Scientist: The target is carbonic anhydrase from Candidatus Ryanbacteria: MNPDASLIKFNKAEFLSGKQIIALETAKDHYHADAAVVWCFDDRFSSALSVFLETKQIKRKDLVCIAGGLKTLASPDNENDRTFVLGQILASIALHHTPTVYLMVHSDCGKYGGLQTFGNDENAELRHYQLEAKRAVDFLTANLEASIKIEPVFVDFTGVWKI

The starting nanobody, numbered sequentially along its chain, is: QVQLQESGGGLVQAGGSLRLSCAASGSISNAVSTDWDRQAPGKQRELVATILIKGWTTYADSVKGRFTISRDNAKNTVYLQMNSLKPEDTAVYYCNAYTVSPEEGFRNYWGQGTQVTVSS

This is the structural model for those sequences.
Amino acid sequence: MNPDASLIKFNKAEFLSGKQIIALETAKDHYHADAAVVWCFDDRFSSALSVFLETKQIKRKDLVCIAGGLKTLASPDNENDRTFVLGQILASIALHHTPTVYLMVHSDCGKYGGLQTFGNDENAELRHYQLEAKRAVDFLTANLEASIKIEPVFVDFTGVWKI
Amino acid sequence: QVQLQESGGGLVQAGGSLRLSCAASGSISNAVSTDWDRQAPGKQRELVATILIKGWTTYADSVKGRFTISRDNAKNTVYLQMNSLKPEDTAVYYCNAYTVSPEEGFRNYWGQGTQVTVSS
Repeated sequence: MNPDASLIKFNKAEFLSGKQIIALETAKDHYHADAAVVWCFDDRFSSALSVFLETKQIKRKDLVCIAGGLKTLASPDNENDRTFVLGQILASIALHHTPTVYLMVHSDCGKYGGLQTFGNDENAELRHYQLEAKRAVDFLTANLEASIKIEPVFVDFTGVWKI
Repeated sequence: QVQLQESGGGLVQAGGSLRLSCAASGSISNAVSTDWDRQAPGKQRELVATILIKGWTTYADSVKGRFTISRDNAKNTVYLQMNSLKPEDTAVYYCNAYTVSPEEGFRNYWGQGTQVTVSS
């Protein structure tokens, strides 16, 4: 009998009844986040997110990627959804000492009904998003510590804009 | 770890008032939200009122203008002041605290409920 039987090491391959699909080394270190980022899940703008993070020198982010981006904080379908997203941001601050929150809304967003809901008028859509960004910022300002920076952005098919 | 205990329920005539209390065994001042929910017999649970970490409040349409949620952090207690009560407010009322901390992550704490009965 093996005298070290009490020290049997956990073997993931045996436990999972399978094989490692992808071998990838990942650092175990906990991190401080440079930002919490509320972004829309529309994949037309996933590259814009990558470029934005690089341009802002955000190496570590906590990402909240949901339909409509900042809409849930500005004009949620249900108040529980607003509270859920607030909780994610508060967790990023508490766990990862996050100093900045970015909020995104984009052209032709399906959660807002798409550009056709604005009569295909890009200016009408953008004016609505300016109000939405203000509502989202006001909500977070009322619920976060004053030291937390809140920056809304607008994304269209030509890049990322201050809003 | 945090225990919530509701109190203040009872029998009241229509048009009357009650104040519910949700006492916490520890600090909930950093809770993301504290809610009052209710459940009438044979019905699904309904969110009644919410107070967020810095005091922002929201209410179900059915109770706006009649109910007020408030918090006393020194007493670790959240209140629901219920005025102009109607028979349709009859339910078991539950409080819920949703918290986040580095030590425990996300937690939901529920009380056992308090019965409110409104008679005509």

Colleague: All structures and effects on binding here are a model's predictions, not measurements.

Scientist: What's the verdict on the first step, F106L in the binder's CDR3?

Colleague: Favourable: predicted binding improves. Phenylalanine rests against target A91, while leucine also reaches G87, so it may fit that shallow helix surface better here. Binder Y98 gains target T83 and G87, though binder P102 loses L95. This becomes the current lead.

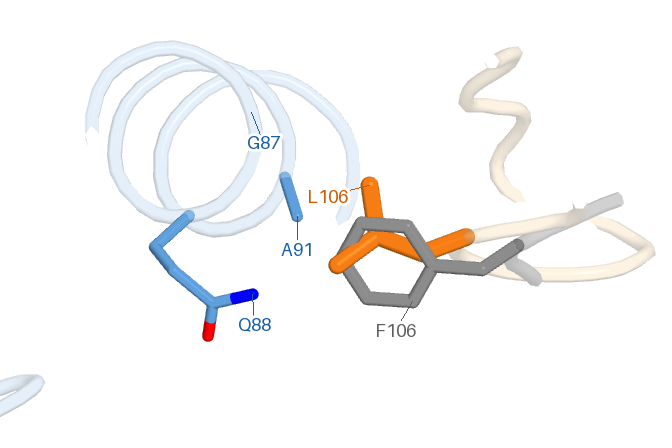
F106L near target G87, Q88 and A91, with the old side chain gray, the new one orange and target residues blue. Dashes in these pictures mark polar contacts in a single prediction; some don't hold up in repeat predictions, and the text doesn't count them.

Scientist: I'm curious whether V32H with D35Q, both in CDR1, holds the target more firmly than the current lead.

Colleague: No, far less firmly in the model. Valine covers target L86, G87 and L90, and aspartate just grazes N80. The variant cannot be placed reliably, so contacts can't explain the loss or single out either edit.

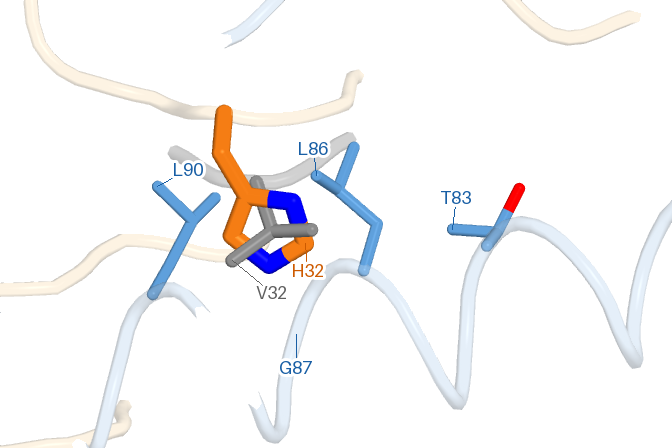
V32H beside target T83, L86, G87 and L90.

Scientist: Does L52P in CDR2 with L106D in CDR3 make a tighter or a looser binder?

Colleague: Much looser, by prediction, with no dependable bound position. Binder L52 normally meets target L86, F139 and N143, and binder L106 meets G87 and A91. Proline might distort the loop, and aspartate's charge suits a nonpolar patch poorly, but their effects aren't separated.

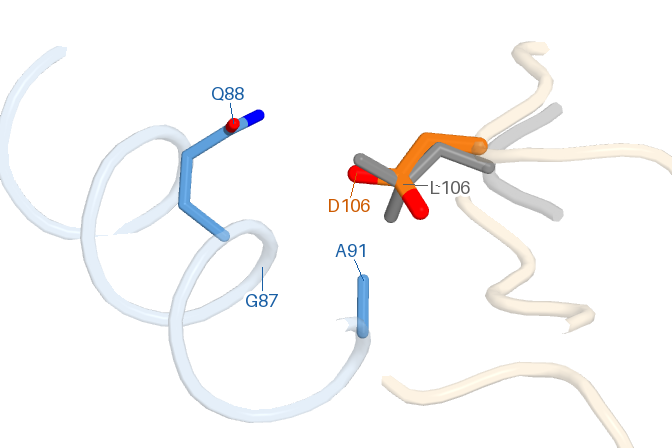
L106D, with the variant laid onto the earlier design's pose, near target G87, Q88 and A91.

Scientist: Is the L52Y variant a poorer binder than the current lead?

Colleague: No, it is predicted to be better. Tyrosine retains leucine's contacts with target L86, F139 and N143, and both touches and hydrogen-bonds to E79 and T83. A ring tipped with a hydroxyl seems suited to this hydrophobic patch with a polar rim. Binder L47 gains target E79 and binder W56 gains R82, while binder Y98 loses G87. L52Y is carried forward.

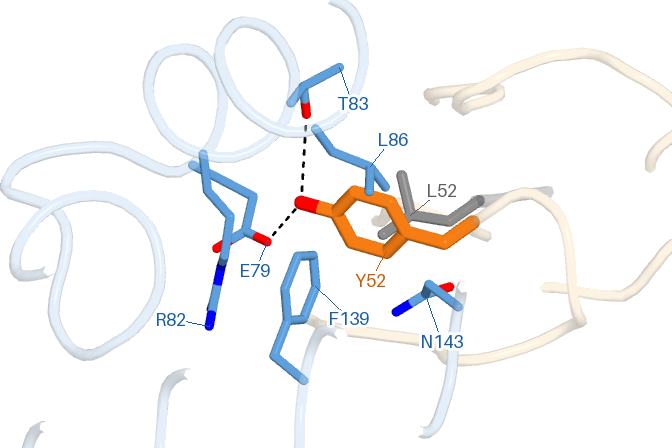
L52Y among target E79, R82, T83, L86, F139 and N143.

Scientist: Would V32M with Y52T be a step backward?

Colleague: Yes, expected binding worsens greatly. Methionine keeps target G87 and L90 but loses L86. Threonine touches target L86 and hydrogen-bonds to N143, giving up E79, T83 and F139. Binder I53 and V100 also come off target L90. Either edit could drive the decline.

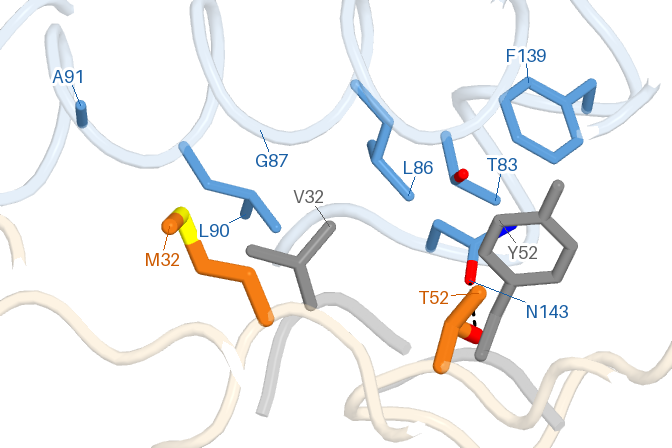
Y52T and V32M with target T83, L86, G87, L90, F139 and N143.

Scientist: What's the verdict on Y52F?

Colleague: Unfavourable, with weaker predicted binding. The ring still lies against target T83, L86 and F139 and adds R82, but it leaves E79 and N143, and the hydrogen bonds vanish. Since only the hydroxyl is removed, those bonds probably supply part of tyrosine's advantage.

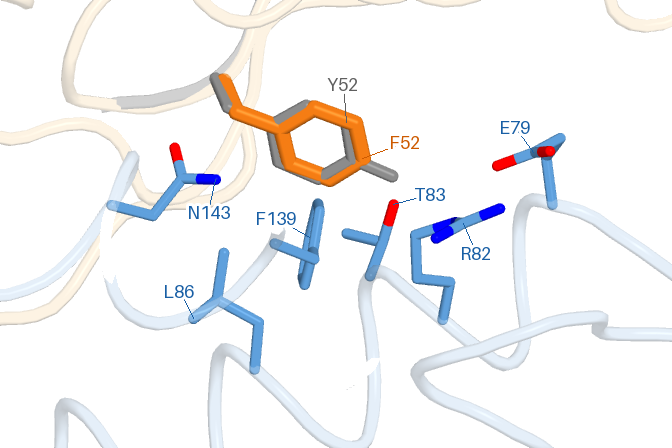
Y52F among target E79, R82, T83, L86, F139 and N143.

Scientist: Does K54F, in CDR2, leave the target bound more firmly?

Colleague: No, less firmly, as modelled. Lysine runs along target A142, N143 and L144 and hydrogen-bonds to the L144 backbone. Phenylalanine contacts target N143, L144 and E145 without that bond. This spot, where a helix ends in a loop bearing a glutamate, may prefer a flexible, positive donor.

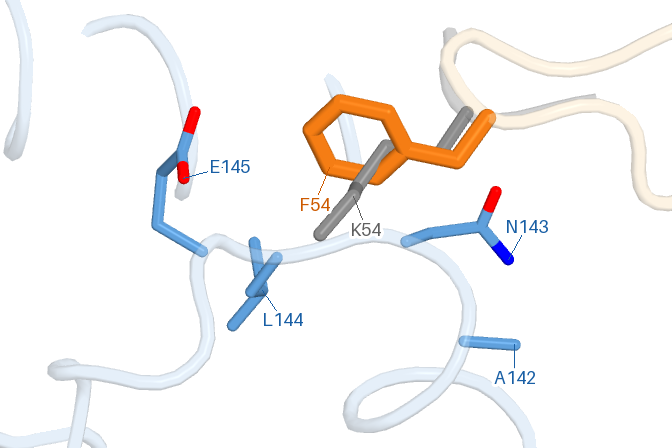
K54F beside target A142, N143, L144 and E145.

Scientist: Next door in CDR2, is I53N tighter or looser than the current lead?

Colleague: Looser, by prediction. Isoleucine spans target L90 and N143. Asparagine makes a hydrogen bond to the N143 backbone but loses L90, and the new bond apparently doesn't repay the lost hydrophobic contact.

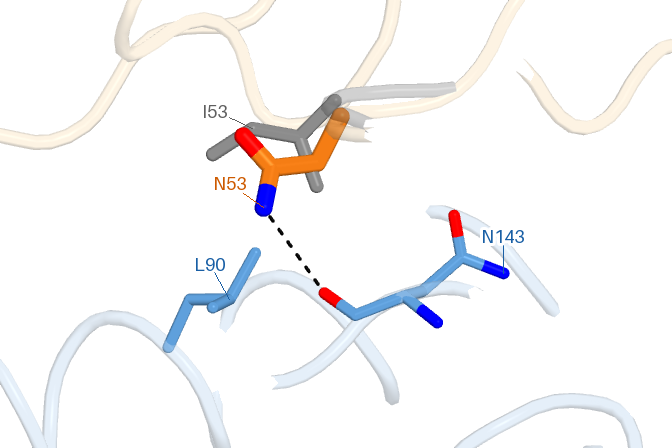
I53N with target L90 and N143.

Scientist: Is I53F a poorer binder than the current lead?

Colleague: Yes, far poorer in the model. Phenylalanine also loses target L90 and only brushes N143 and E145. Being hydrophobic seems insufficient here, and isoleucine's compact, branched shape probably matters.

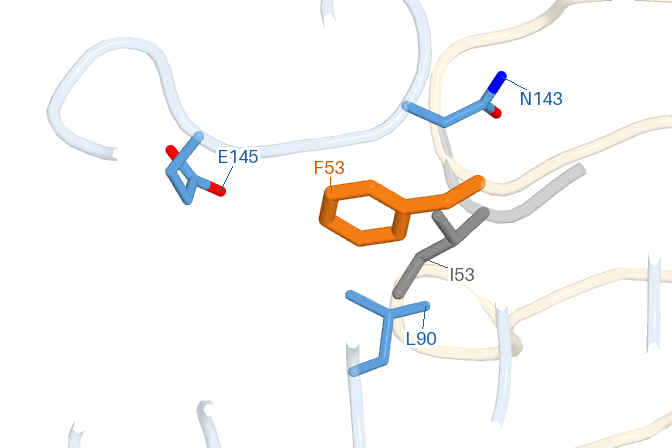
I53F with target L90, N143 and E145.

Scientist: Would W56I, also in CDR2, be a step backward?

Colleague: No, predicted binding more or less stands still. Tryptophan touches target R82, F139 and A142, whereas isoleucine keeps only A142, and binder Y98 regains target G87. The large ring may contribute less than its reach suggests. The current lead keeps W56.

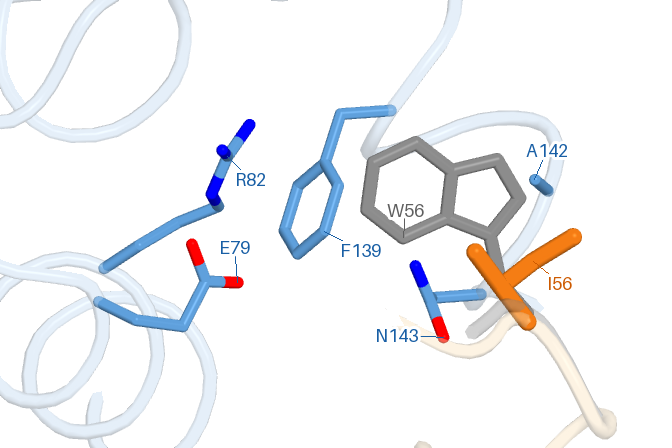
W56I near target E79, R82, F139, A142 and N143.

Scientist: What's the verdict on V100N with S101E, in CDR3?

Colleague: Strongly unfavourable, with much weaker computed binding. Valine sits against target L90 and A91. Asparagine keeps A91 and hydrogen-bonds to the G87 backbone but loses L90. Serine skims target L95, while glutamate finds no lasting partner. Hydrogen bonds gained elsewhere don't rescue the pair. Lost nonpolar contact is a plausible cause, though neither edit is isolated.

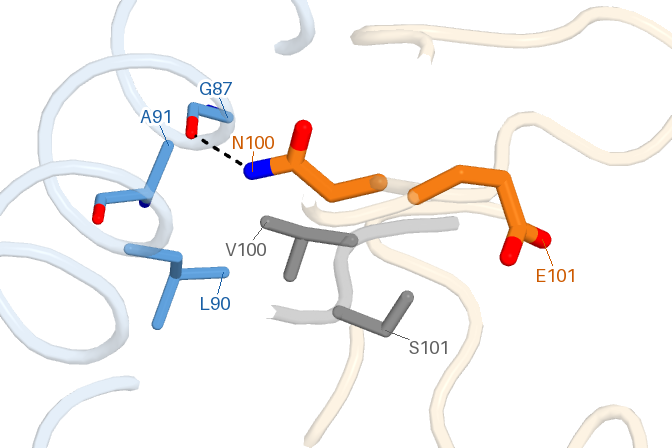
V100N and S101E near target G87, L90 and A91.

Scientist: I'm curious whether S33A in CDR1, with L106F in CDR3, gives a firmer hold.

Colleague: Yes, a firmer one is predicted. Alanine settles against target T83, which serine hardly reaches, and phenylalanine meets target G87 and A91 just as leucine does. Binder Y52 loses target N143. It's tempting to credit alanine, since leucine beats phenylalanine in the first step, but the surroundings differ now and the edits come together. Both enter the current lead.

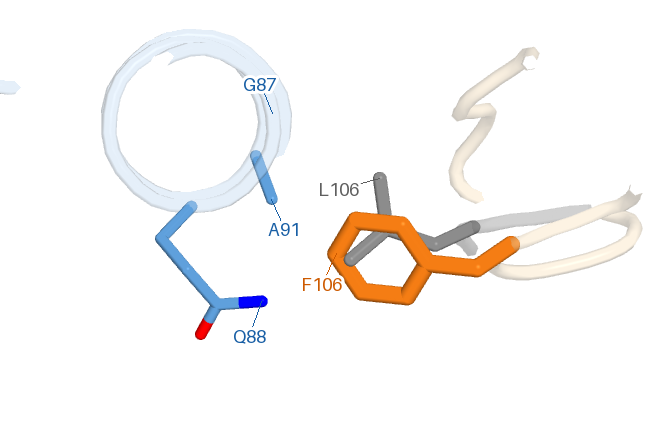
L106F near target G87, Q88 and A91.

Scientist: Relative to that lead, is G55I in CDR2 with F106L tighter or looser?

Colleague: Far looser in the model. Glycine has no stable target contact, and isoleucine merely grazes A142. Leucine keeps target G87 but loses A91. The loop may need glycine's backbone freedom, but this pair can't establish that.

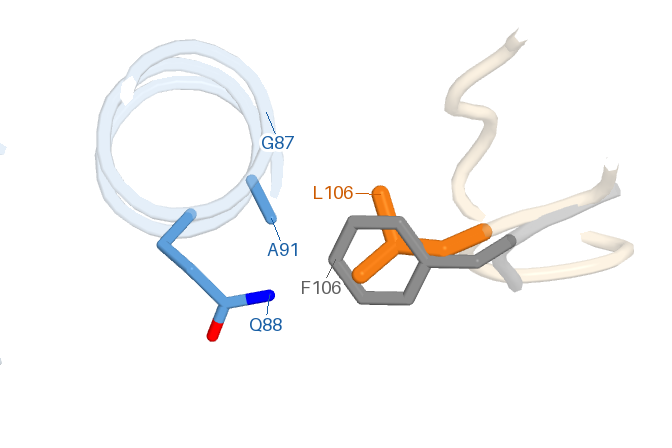
F106L near target G87, Q88 and A91.

Scientist: Is the Y52G variant a poorer binder?

Colleague: Yes, it is expected to be much poorer. Without a side chain, the hydrogen bonds to target E79 and T83 and the contacts with L86 and F139 disappear, leaving a faint touch on N143. Binder L47, W56 and F106 lose contacts too, suggesting that tyrosine helps seat the wider interface.

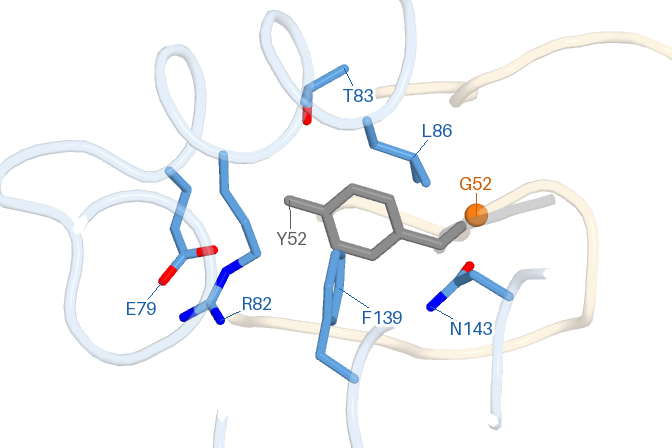
Y52G among target E79, R82, T83, L86, F139 and N143.

Scientist: Would V32H alone be a step backward?

Colleague: Yes, predicted binding worsens sharply. Valine nestles among target T83, L86, G87 and L90. Histidine keeps only G87 and L90, and binder I53 loses target L90. A larger, more polar ring probably fits poorly against this helix face, even without D35Q.

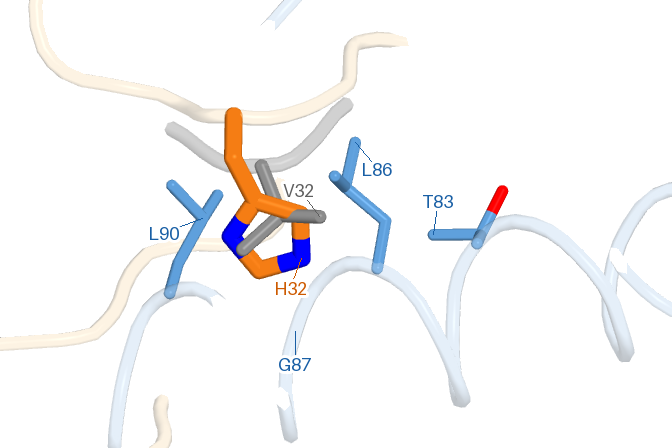
V32H beside target T83, L86, G87 and L90.

Scientist: What's the verdict on F106Y?

Colleague: Unfavourable, with weaker modelled binding. Tyrosine keeps target A91 and hydrogen-bonds to Q88, but loses G87. Lying close to the helix seems more valuable here than the added bond.

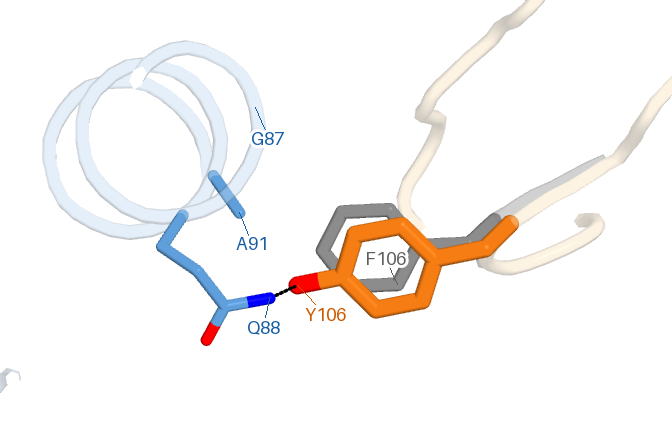
F106Y near target G87, Q88 and A91.

Scientist: Does going back to leucine, Y52L, hold the target more firmly than the current lead?

Colleague: No, far less firmly, by prediction. Leucine contacts target L86, F139 and N143 but cannot hydrogen-bond to E79 or T83, and binder L47 loses target E79. Covering only the hydrophobic patch again appears to fall short.

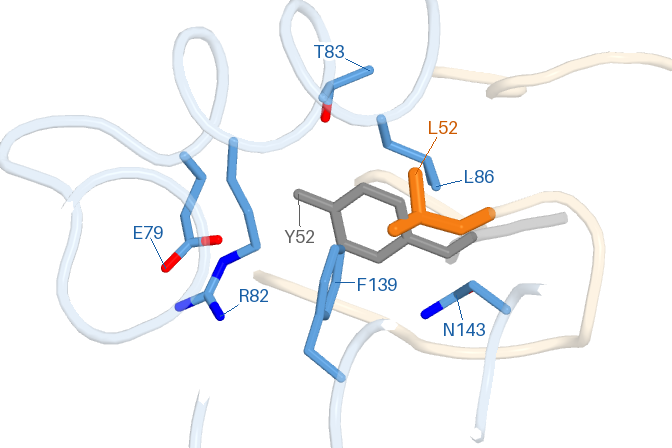
Y52L among target E79, R82, T83, L86, F139 and N143.

Scientist: Is V32Y with W56F a poorer binder?

Colleague: Yes, poorer in the model. Tyrosine touches the same target residues as valine, while phenylalanine keeps target F139 and trades A142 for R82. Despite some gains elsewhere, binder I53 loses target L90 and N143, and binder Y52 no longer presses against T83. Bulk at position 32 may displace its neighbours, but W56F could contribute.

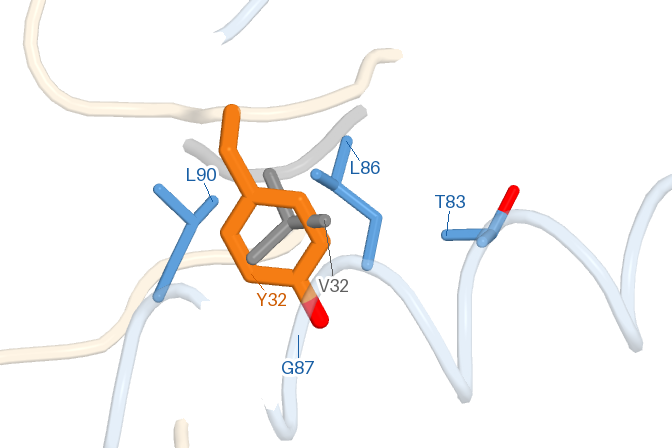
V32Y beside target T83, L86, G87 and L90.

Scientist: Which design comes out best overall?

Colleague: The one carrying S33A and L52Y, with position 106 back at its original phenylalanine. It is predicted to bind far better than the start, with a confidently modelled interface: QVQLQESGGGLVQAGGSLRLSCAASGSISNAVATDWDRQAPGKQRELVATIYIKGWTTYADSVKGRFTISRDNAKNTVYLQMNSLKPEDTAVYYCNAYTVSPEEGFRNYWGQGTQVTVSS

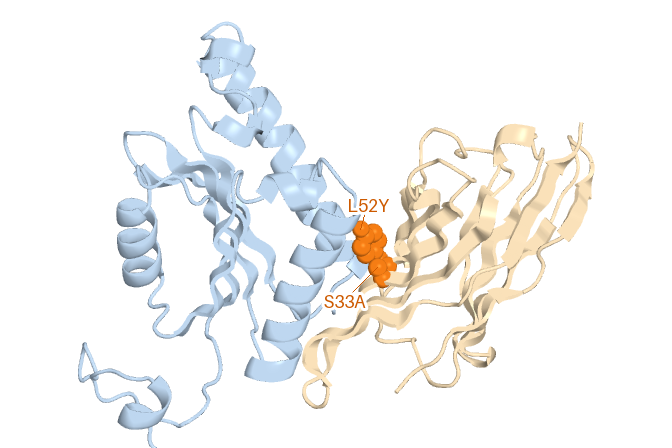
The final complex, with the target pale blue, the binder pale orange and the S33A and L52Y side chains as orange spheres.

Scientist: So what does this target want from a binder?

Colleague: The predictions favour close nonpolar contact along the target helix from T83 to A91 and onto F139, with polar partners at the edges. The clearest preference is tyrosine at binder position 52, covering target L86 and F139 while hydrogen-bonding to E79 and T83.

Around it, they favour compact hydrophobic residues at binder V32 and I53, and lysine at 54, which forms a salt bridge with target E145 in the final design. Binder position 106 suits phenylalanine or leucine, depending on context, against target G87 and A91. Binder A33, G55 and V100 are reasonable to keep, though that evidence comes from paired edits, and position 56 accepts isoleucine as well as tryptophan.

They disfavour removing the hydroxyl or ring at binder position 52, putting rings at 32, 53 or 54, and trading a snug nonpolar contact for a hydrogen bond at 53 or 106.